# Substitutions in a nanobody against an SseB domain protein

The target is an SseB protein N-terminal domain-containing protein from Actinomycetes.

Target sequence: MDAKTYAAVTEVCARLAGRLPDDTLSTLREHYAAGEWDLADGTLLLNLAYEHVAVTREELDLIRSFLGDPDSPELNSLLVVAEAPLPAYQFSPGGPAGAADPSRADHLLAAEARGFGGQGLRRAWRTPFDGAPDGAAWVYVVPLAGDADELKAFSGLSSRLWSTLREKWPIEVVGEGRSLPPYQAAALAAARPVPAA

Starting nanobody, numbered sequentially along the chain: QVQLVESGGGLVQAGGSLRLSCAASGAISNIKQVTWFRQAPGKEREFVAAVMWDGTLSTYLPSVKGRFTISRDNAKNTVYLQMSSLKPEDTAVYYCGGFVRSRGPGRGGRYYWGQGTQVTVSS

Computed backbone of the complex, before any changes:
Amino acid sequence: MDAKTYAAVTEVCARLAGRLPDDTLSTLREHYAAGEWDLADGTLLLNLAYEHVAVTREELDLIRSFLGDPDSPELNSLLVVAEAPLPAYQFSPGGPAGAADPSRADHLLAAEARGFGGQGLRRAWRTPFDGAPDGAAWVYVVPLAGDADELKAFSGLSSRLWSTLREKWPIEVVGEGRSLPPYQAAALAAARPVPAA
Amino acid sequence: QVQLVESGGGLVQAGGSLRLSCAASGAISNIKQVTWFRQAPGKEREFVAAVMWDGTLSTYLPSVKGRFTISRDNAKNTVYLQMSSLKPEDTAVYYCGGFVRSRGPGRGGRYYWGQGTQVTVSS
């Protein structure tokens, strides 16, 4: 896959943050990172339709640019809108009493983020509004160095969580110098540093 | 813990038909999507078709579109792949995979795979 196509995949995955369920978006990122293109394309189109996720014209054009079958009739089932709705989440630096304990994931990710091009580890609490595809959770944000591969960083950190802790947590890897989609921008703005151990 | 068991493979002449079954058991309420893959000897695994667990939507590899139909029987917790107009190029071991959702942190959604069933299409 050429660099332009990979950049389009990365951008679409970033824009879909907060618009698809966490495990669906995580799966898409992992499939694209692993080079499972036909599976990833099919999963993307099926879940956009299933979840009734509206896309903008620009987003549709980006999707068509990387699909293995750009004439796929499944594209016709997508709802196209002038502007994507804002994510149905609010982010805060702290979570409520009773929030799931992030301390094991904090420790592992803070230690490993630099190995994947991370410039530190941050965490915010996500609170859903009506219409959100998922519930409240801690969300990790990892700013990346400008030469780091966003999908590989996501996949690598997620893989380390699973292999070591059998845990999955929402993670947003955010590229240096890119304009961030609204979910990632809101998460980053609220997120607080997690100290390296 | 989801288990997936494929059946229905066999030997068939070109132009013939087969129906593969993927029977799901265990914690099936968390299944979101079932996917058929295939792998021919010496080739990489290939996506064939996927269906949402509730049966509402499906998608296909372009080369099988119009020849294969994926469907779900909710009474039997089974996903089918109806294959028709079979070609020698369809010869492969066919696997079903289930994507099982997880909500919240700490326990993951994962793919679970069956053991595979052989389909051989003779010319």

None of these binders was made or tested, and every structure and binding effect is a prediction.

## Mutant 1

The starting nanobody, our first reference, receives alanine in place of Leu57 and valine in place of Pro105. Leu57, in CDR2, rests against the target's Ala49 and Tyr50, and Pro105, in CDR3, against its Trp169.

Under these substitutions, predicted affinity falls sharply. The mutant cannot be placed reliably on the target, so there are no new contacts to read. Shortening the leucine may remove useful hydrophobic contact, though the valine could also be responsible.

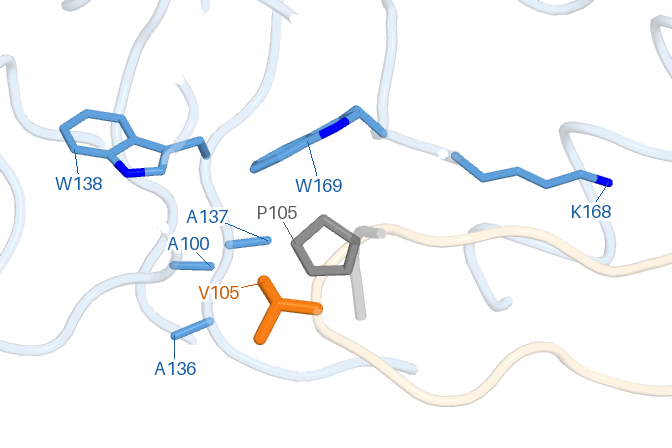
Valine in place of Pro105, overlaid on the earlier pose near target Lys168 and Trp169, with the old side chain gray, the new one orange and target residues blue. Throughout, dashed lines are the polar contacts of just the one model drawn; the text goes by what most predictions agree on, which may be fewer bonds.

## Mutant 2

Here proline replaces Ser58, which only grazes target Leu46 and Glu74, and aspartate replaces Ser102, whose backbone hydrogen-bonds to target Asp23.

Against the reference, predicted binding is far worse, with no dependable pose. Proline could distort the CDR2 strand, and aspartate would bring a negative charge close to Asp23.

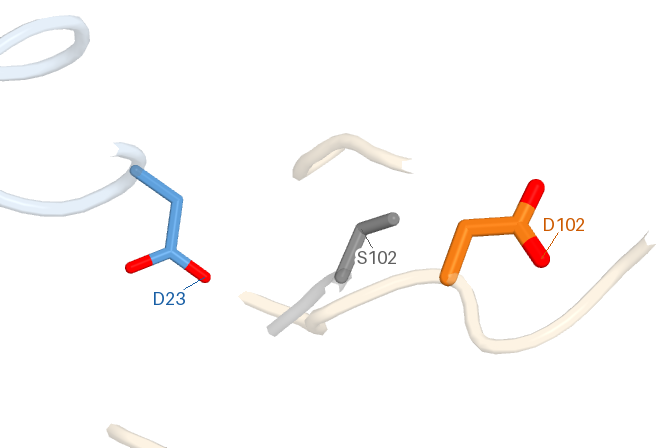
Aspartate in place of Ser102, overlaid on the earlier pose beside target Asp23.

## Mutant 3

This mutant has isoleucine in place of Thr59 and lysine in place of Arg101. Thr59, in CDR2, contacts target Gly42, Leu46 and Glu74 and hydrogen-bonds to that glutamate. Arg101 forms a salt bridge with target Asp23.

The pair makes predicted binding much weaker and leaves the complex uncertain. Lysine keeps its predecessor's charge, whereas isoleucine gives up the hydroxyl, so I lean toward blaming position 59.

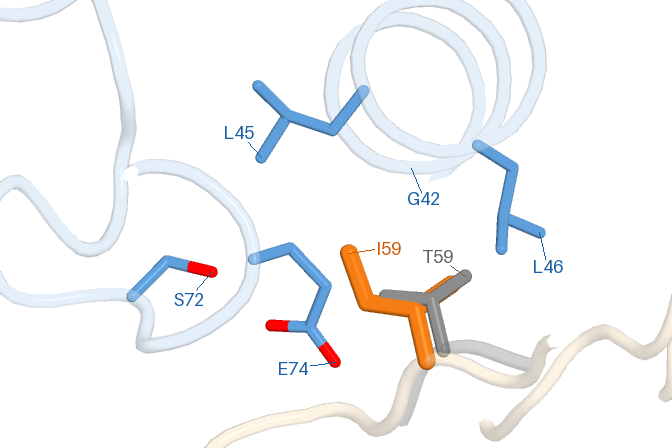
Isoleucine in place of Thr59, with target Gly42, Leu46 and Glu74.

## Mutant 4

The binder gets glutamine in place of Asp54, at the edge of target Tyr50, and serine in place of Gly106, which shares a backbone hydrogen bond with target Lys168.

What follows is a severe impairment of predicted binding. No convincing pose emerges, and the old contacts do not tell us why.

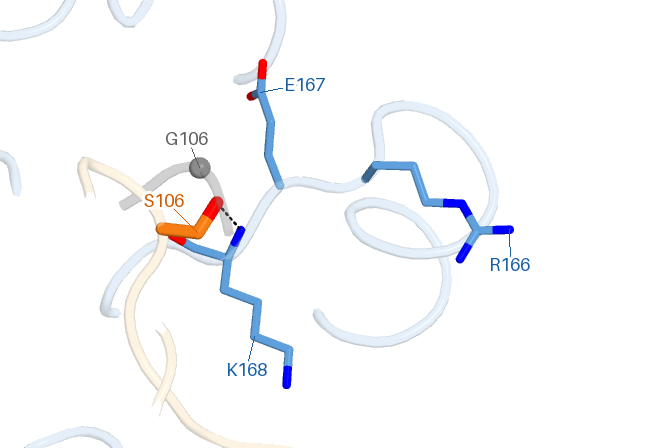
Serine in place of Gly106, with target Arg166, Glu167 and Lys168.

## Mutant 5

Glycine goes in place of Ala50, which lightly touches target Leu46, and arginine in place of Thr59, the hydrogen-bond partner of target Glu74.

Under this pair, computed affinity drops a long way, and the binding mode is unresolved. Arginine could in principle pair with Glu74, but may be too long for a spot so close to the target's helix. Glycine may also loosen the binder's strand.

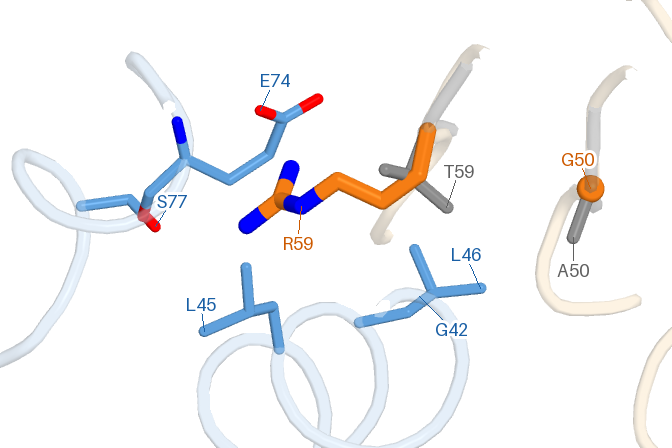
Arginine in place of Thr59 and glycine in place of Ala50, overlaid on the earlier pose near target Gly42, Leu46 and Glu74.

## Mutant 6

Threonine replaces Ile28, a CDR1 residue with no persistent target contact, and phenylalanine replaces Arg107, which brushes target Arg166 and Lys168.

Compared with the reference, predicted binding is better, and both substitutions are carried forward. Thr28 still has no stable contact and Phe107 only skims Lys168, so the contacts explain little. Removing a positive charge near two basic target residues may relieve repulsion.

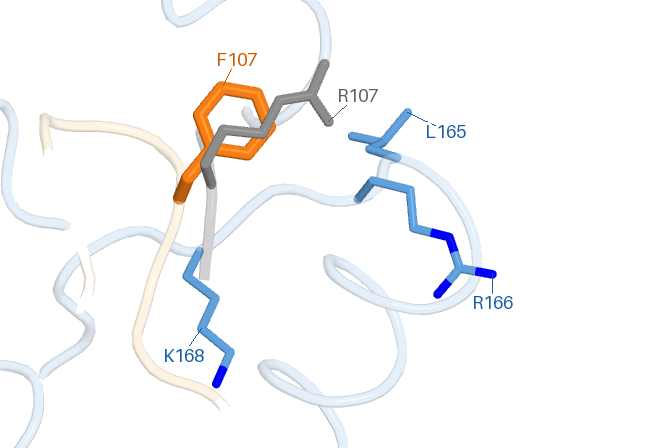
Phenylalanine in place of Arg107, with target Leu165, Arg166 and Lys168.

## Mutant 7

Next come serine in place of Met52 and asparagine in place of Phe99. Met52 lies against target Leu46 and Tyr50, and Phe99 against target Asp23, Thr24 and Thr27.

These substitutions make modelled binding far weaker, with no credible placement. Each trades a sizeable nonpolar side chain for a smaller polar one, plausibly costing packing on two parts of the helical face.

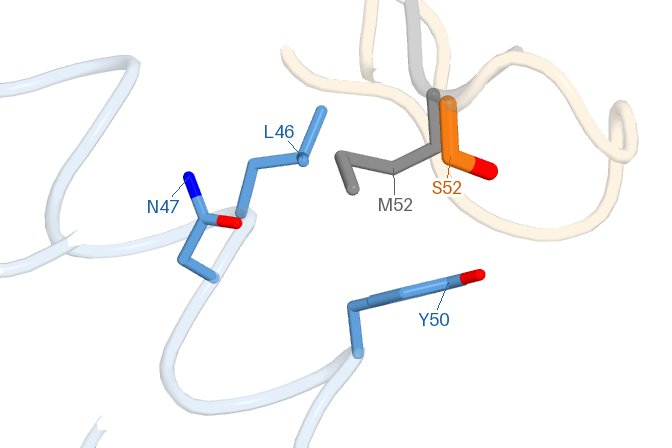
Serine in place of Met52, with target Leu46, Asn47 and Tyr50.

## Mutant 8

The binder now takes serine in place of Asn30 and tyrosine in place of Pro105. In the current reference, neither old residue holds a lasting target contact.

The result is enhanced predicted binding, and this mutant becomes the reference. Ser30 stays off the interface. Tyr105 packs against target Ala100, Ala137 and Trp169 and hydrogen-bonds to the Ala100 backbone. It is the likelier contributor, since its ring can cover a nonpolar patch while its hydroxyl finds a polar partner.

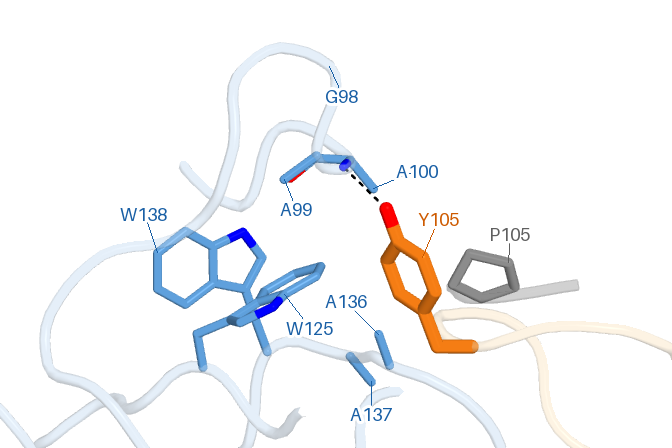
Tyrosine in place of Pro105, with target Ala100, Ala136, Ala137 and Trp138.

## Mutant 9

Glutamate stands in place of Asp54, which just reaches target Tyr50, and alanine in place of Thr59, which sits against target Gly42, Leu46 and Glu74.

With these changes, predicted affinity moves steeply downward, and no reliable complex is found. Alanine is small, so crowding cannot explain every result at 59. Losing the hydrogen bond to Glu74 fits all three replacements so far, though the longer acid at 54 may contribute.

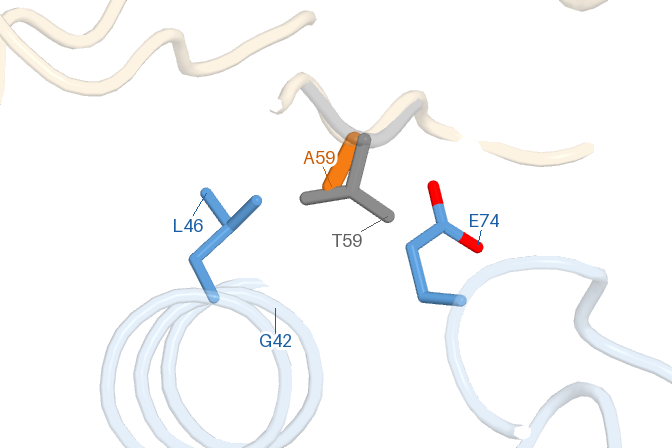
Alanine in place of Thr59, with target Gly42, Leu46 and Glu74.

## Mutant 10

Valine replaces Leu57, which leans on target Ala49 and Tyr50, and glutamine replaces Gly108, in marginal contact with target Asp23 and Lys168.

Relative to the reference, computed binding is much worse and the pose is undetermined. Valine, like alanine earlier, may lack leucine's reach. Alternatively, the loop may have no room for a side chain at 108.

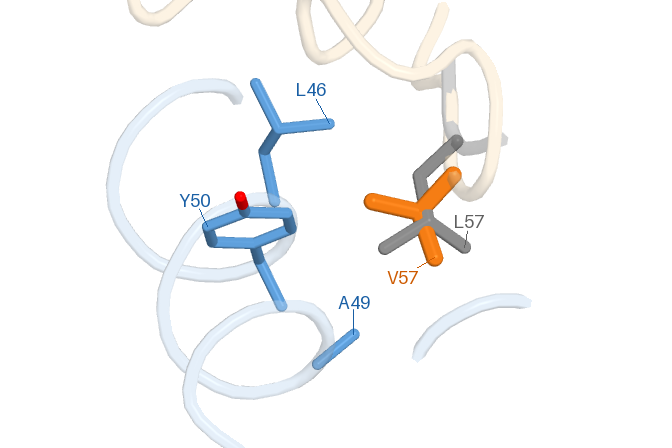
Valine in place of Leu57, with target Leu46, Ala49 and Tyr50.

## Mutant 11

This mutant carries glutamate in place of Gln33 and proline back in place of Tyr105. Gln33, in CDR1, hydrogen-bonds to target Thr43 and Asn47, while Tyr105 engages target Ala100, Ala137 and Trp169.

The pair makes predicted binding weaker. Glu33 merely brushes target Thr43, Leu46 and Asn47, Pro105 only grazes target Lys168, and the binder's Phe99 loses its packing against target Thr24. Glutamate lacks the amide's hydrogen-bond donor and proline lacks the aromatic ring, so both probably cost something.

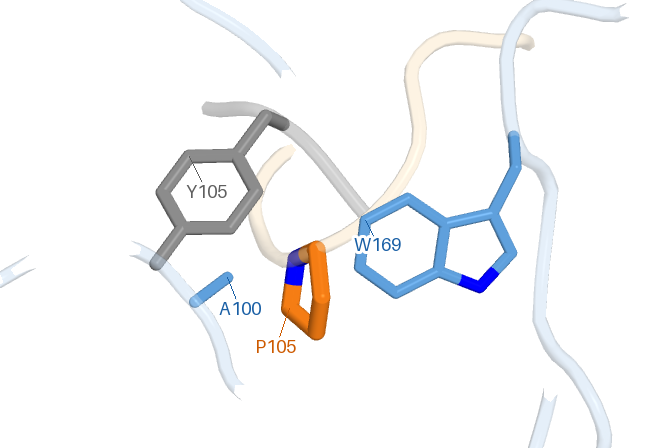
Proline in place of Tyr105 near target Ala100 and Trp169, with the old binder overlaid on the new pose.

## Mutant 12

The binder is given tyrosine in place of Met52, which contacts target Leu46 and Tyr50, and asparagine in place of Phe99, which contacts target Asp23 and Thr24.

A large loss of predicted binding follows, without a trustworthy pose. Asn99 is shared with mutant 7 and could account for both results. Flexible methionine may also fit better than either a short serine or a rigid ring.

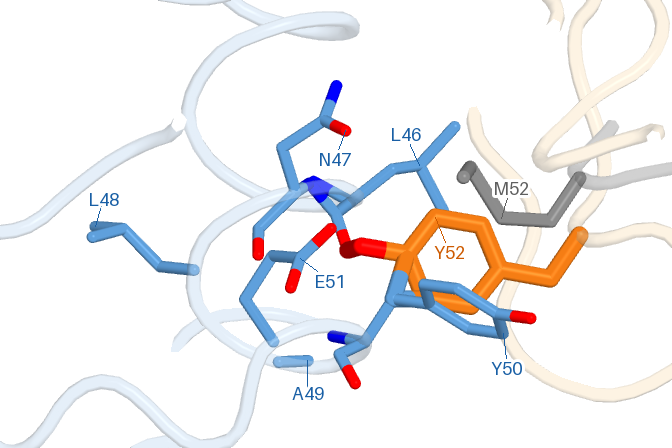
Tyrosine in place of Met52, with target Leu46, Asn47 and Tyr50.

## Mutant 13

Serine goes in place of Ala50 and leucine in place of Gly108. The alanine sits at the fringe of target Leu46, and the glycine at that of target Asp23 and Lys168.

Under these substitutions, modelled affinity declines sharply, and the placement is unclear. Polar and nonpolar replacements at 108 have now both accompanied large losses, suggesting a need for glycine's size or flexibility, though neither came alone.

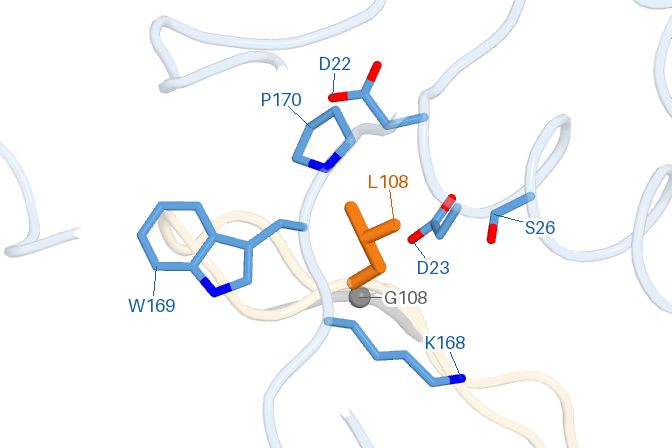
Leucine in place of Gly108, with target Asp23, Lys168 and Trp169.

## Mutant 14

Tyrosine replaces Asp54, on the margin of target Tyr50, and lysine replaces Thr59, which is hydrogen-bonded to target Glu74.

Set beside the reference, predicted binding is far worse, and no pose stands out. Positive charge again seems a poor substitute for the compact hydroxyl side chain at 59, though the bulk added at 54 may matter too.

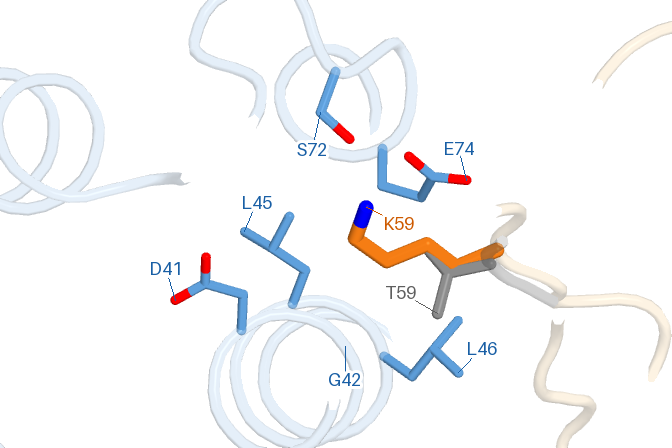
Lysine in place of Thr59, with target Gly42, Leu46 and Glu74.

## Mutant 15

Arginine is tried again in place of Thr59, against target Gly42, Leu46 and Glu74, now with alanine in place of Gly106, which in this reference only skims target Trp169.

Together they make computed binding much weaker, with no settled complex. Arg59 has given this outcome with two different partners, which points toward position 59 and says little about the alanine.

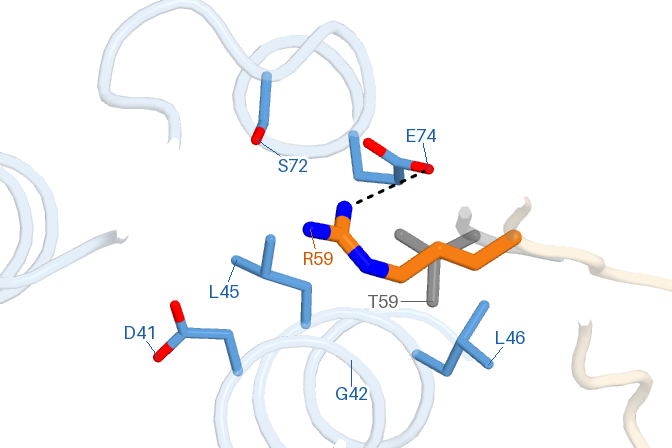
Arginine in place of Thr59, with target Asp41, Gly42, Leu46 and Glu74.

## Mutant 16

The binder takes histidine in place of Ala50, which grazes target Leu46, and isoleucine in place of Tyr105, which lies against target Ala100, Ala137 and Trp169.

Predicted binding is heavily impaired, and the pose is in doubt. Histidine may be too bulky at 50. Isoleucine, β-branched like the earlier valine, offers neither tyrosine's flat face nor its hydroxyl.

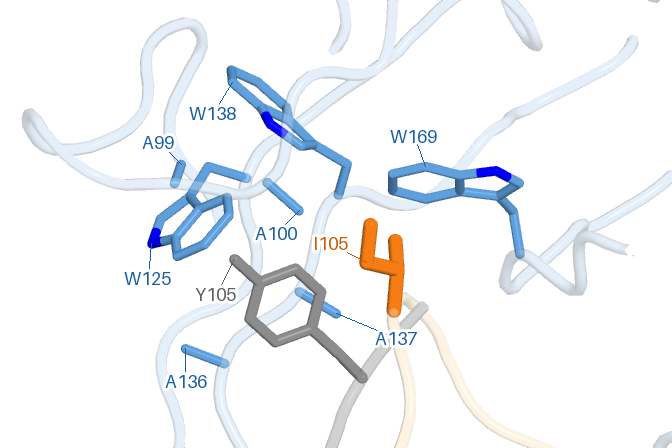
Isoleucine in place of Tyr105, overlaid on the earlier pose near target Ala100, Ala137 and Trp169.

## Mutant 17

Phenylalanine goes in place of Gly106, which lightly touches target Trp169, and tyrosine in place of Arg110, which packs against target Trp162.

Under this pair, predicted affinity moves upward, and both substitutions are kept. Phe106 packs against target Glu167 and Trp169, Tyr110 contacts target Lys168 instead of Trp162, and the binder's Asp54 settles against target Tyr50. The rings probably bury more of this target loop, something serine or alanine at 106 could hardly do. Shedding another positive charge near Lys168 may also help.

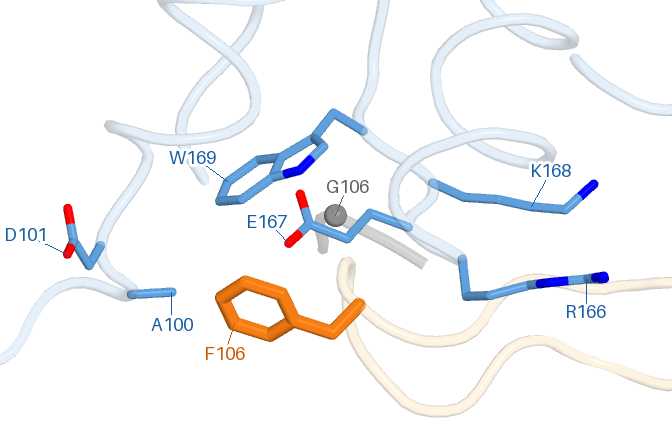
Phenylalanine in place of Gly106 near target Glu167, Lys168 and Trp169, with the old binder overlaid on the new pose.

## The final design

Mutant 17 is the best design overall, with a confidently modelled interface and far better predicted binding than the starting nanobody. It carries Thr28, Ser30, Tyr105, Phe106, Phe107 and Tyr110.

Final sequence: QVQLVESGGGLVQAGGSLRLSCAASGATSSIKQVTWFRQAPGKEREFVAAVMWDGTLSTYLPSVKGRFTISRDNAKNTVYLQMSSLKPEDTAVYYCGGFVRSRGYFFGGYYYWGQGTQVTVSS

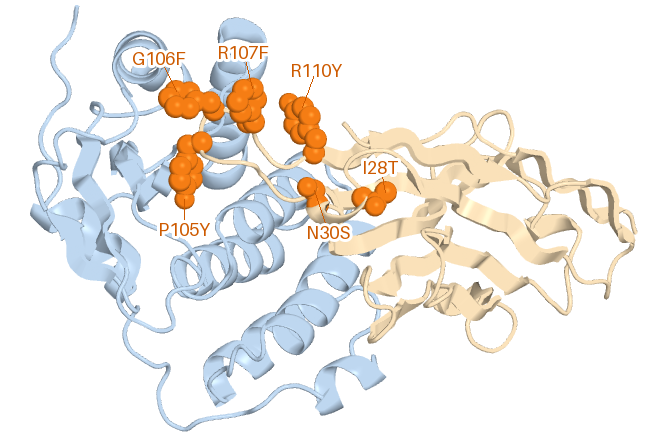
The final complex, with the target pale blue, the binder pale orange and side chains that differ from the start as orange spheres.

## What this target wants from a binder

Every mutant paired two substitutions, so preferences at single positions are inferences. On the target's helical face, the predictions favor keeping the original chemistry. That means a small hydroxyl side chain, Thr59, for target Glu74, nonpolar Met52 and Leu57 around target Tyr50, aromatic Phe99 by target Thr24, and the Gln33 amide for target Thr43 and Asn47. The binder's Lys32 and Arg45 form salt bridges with target Glu51 and Glu36, and its Phe37 and Phe47 cover target Leu39, though none of these four was varied.

Around the target loop bearing Lys168 and Trp169, the predictions favor aromatic CDR3 side chains at 105, 106 and 110, and an uncharged residue at 107. In the final model, Tyr105 packs against target Ala137, Trp169 and Pro170 and makes a backbone hydrogen bond with Lys168.

They argue against replacing the binder's Thr59, Ala50, Asp54 or Gly108, shortening Leu57, putting a β-branched residue at 105, or introducing an acid at 33 or 102.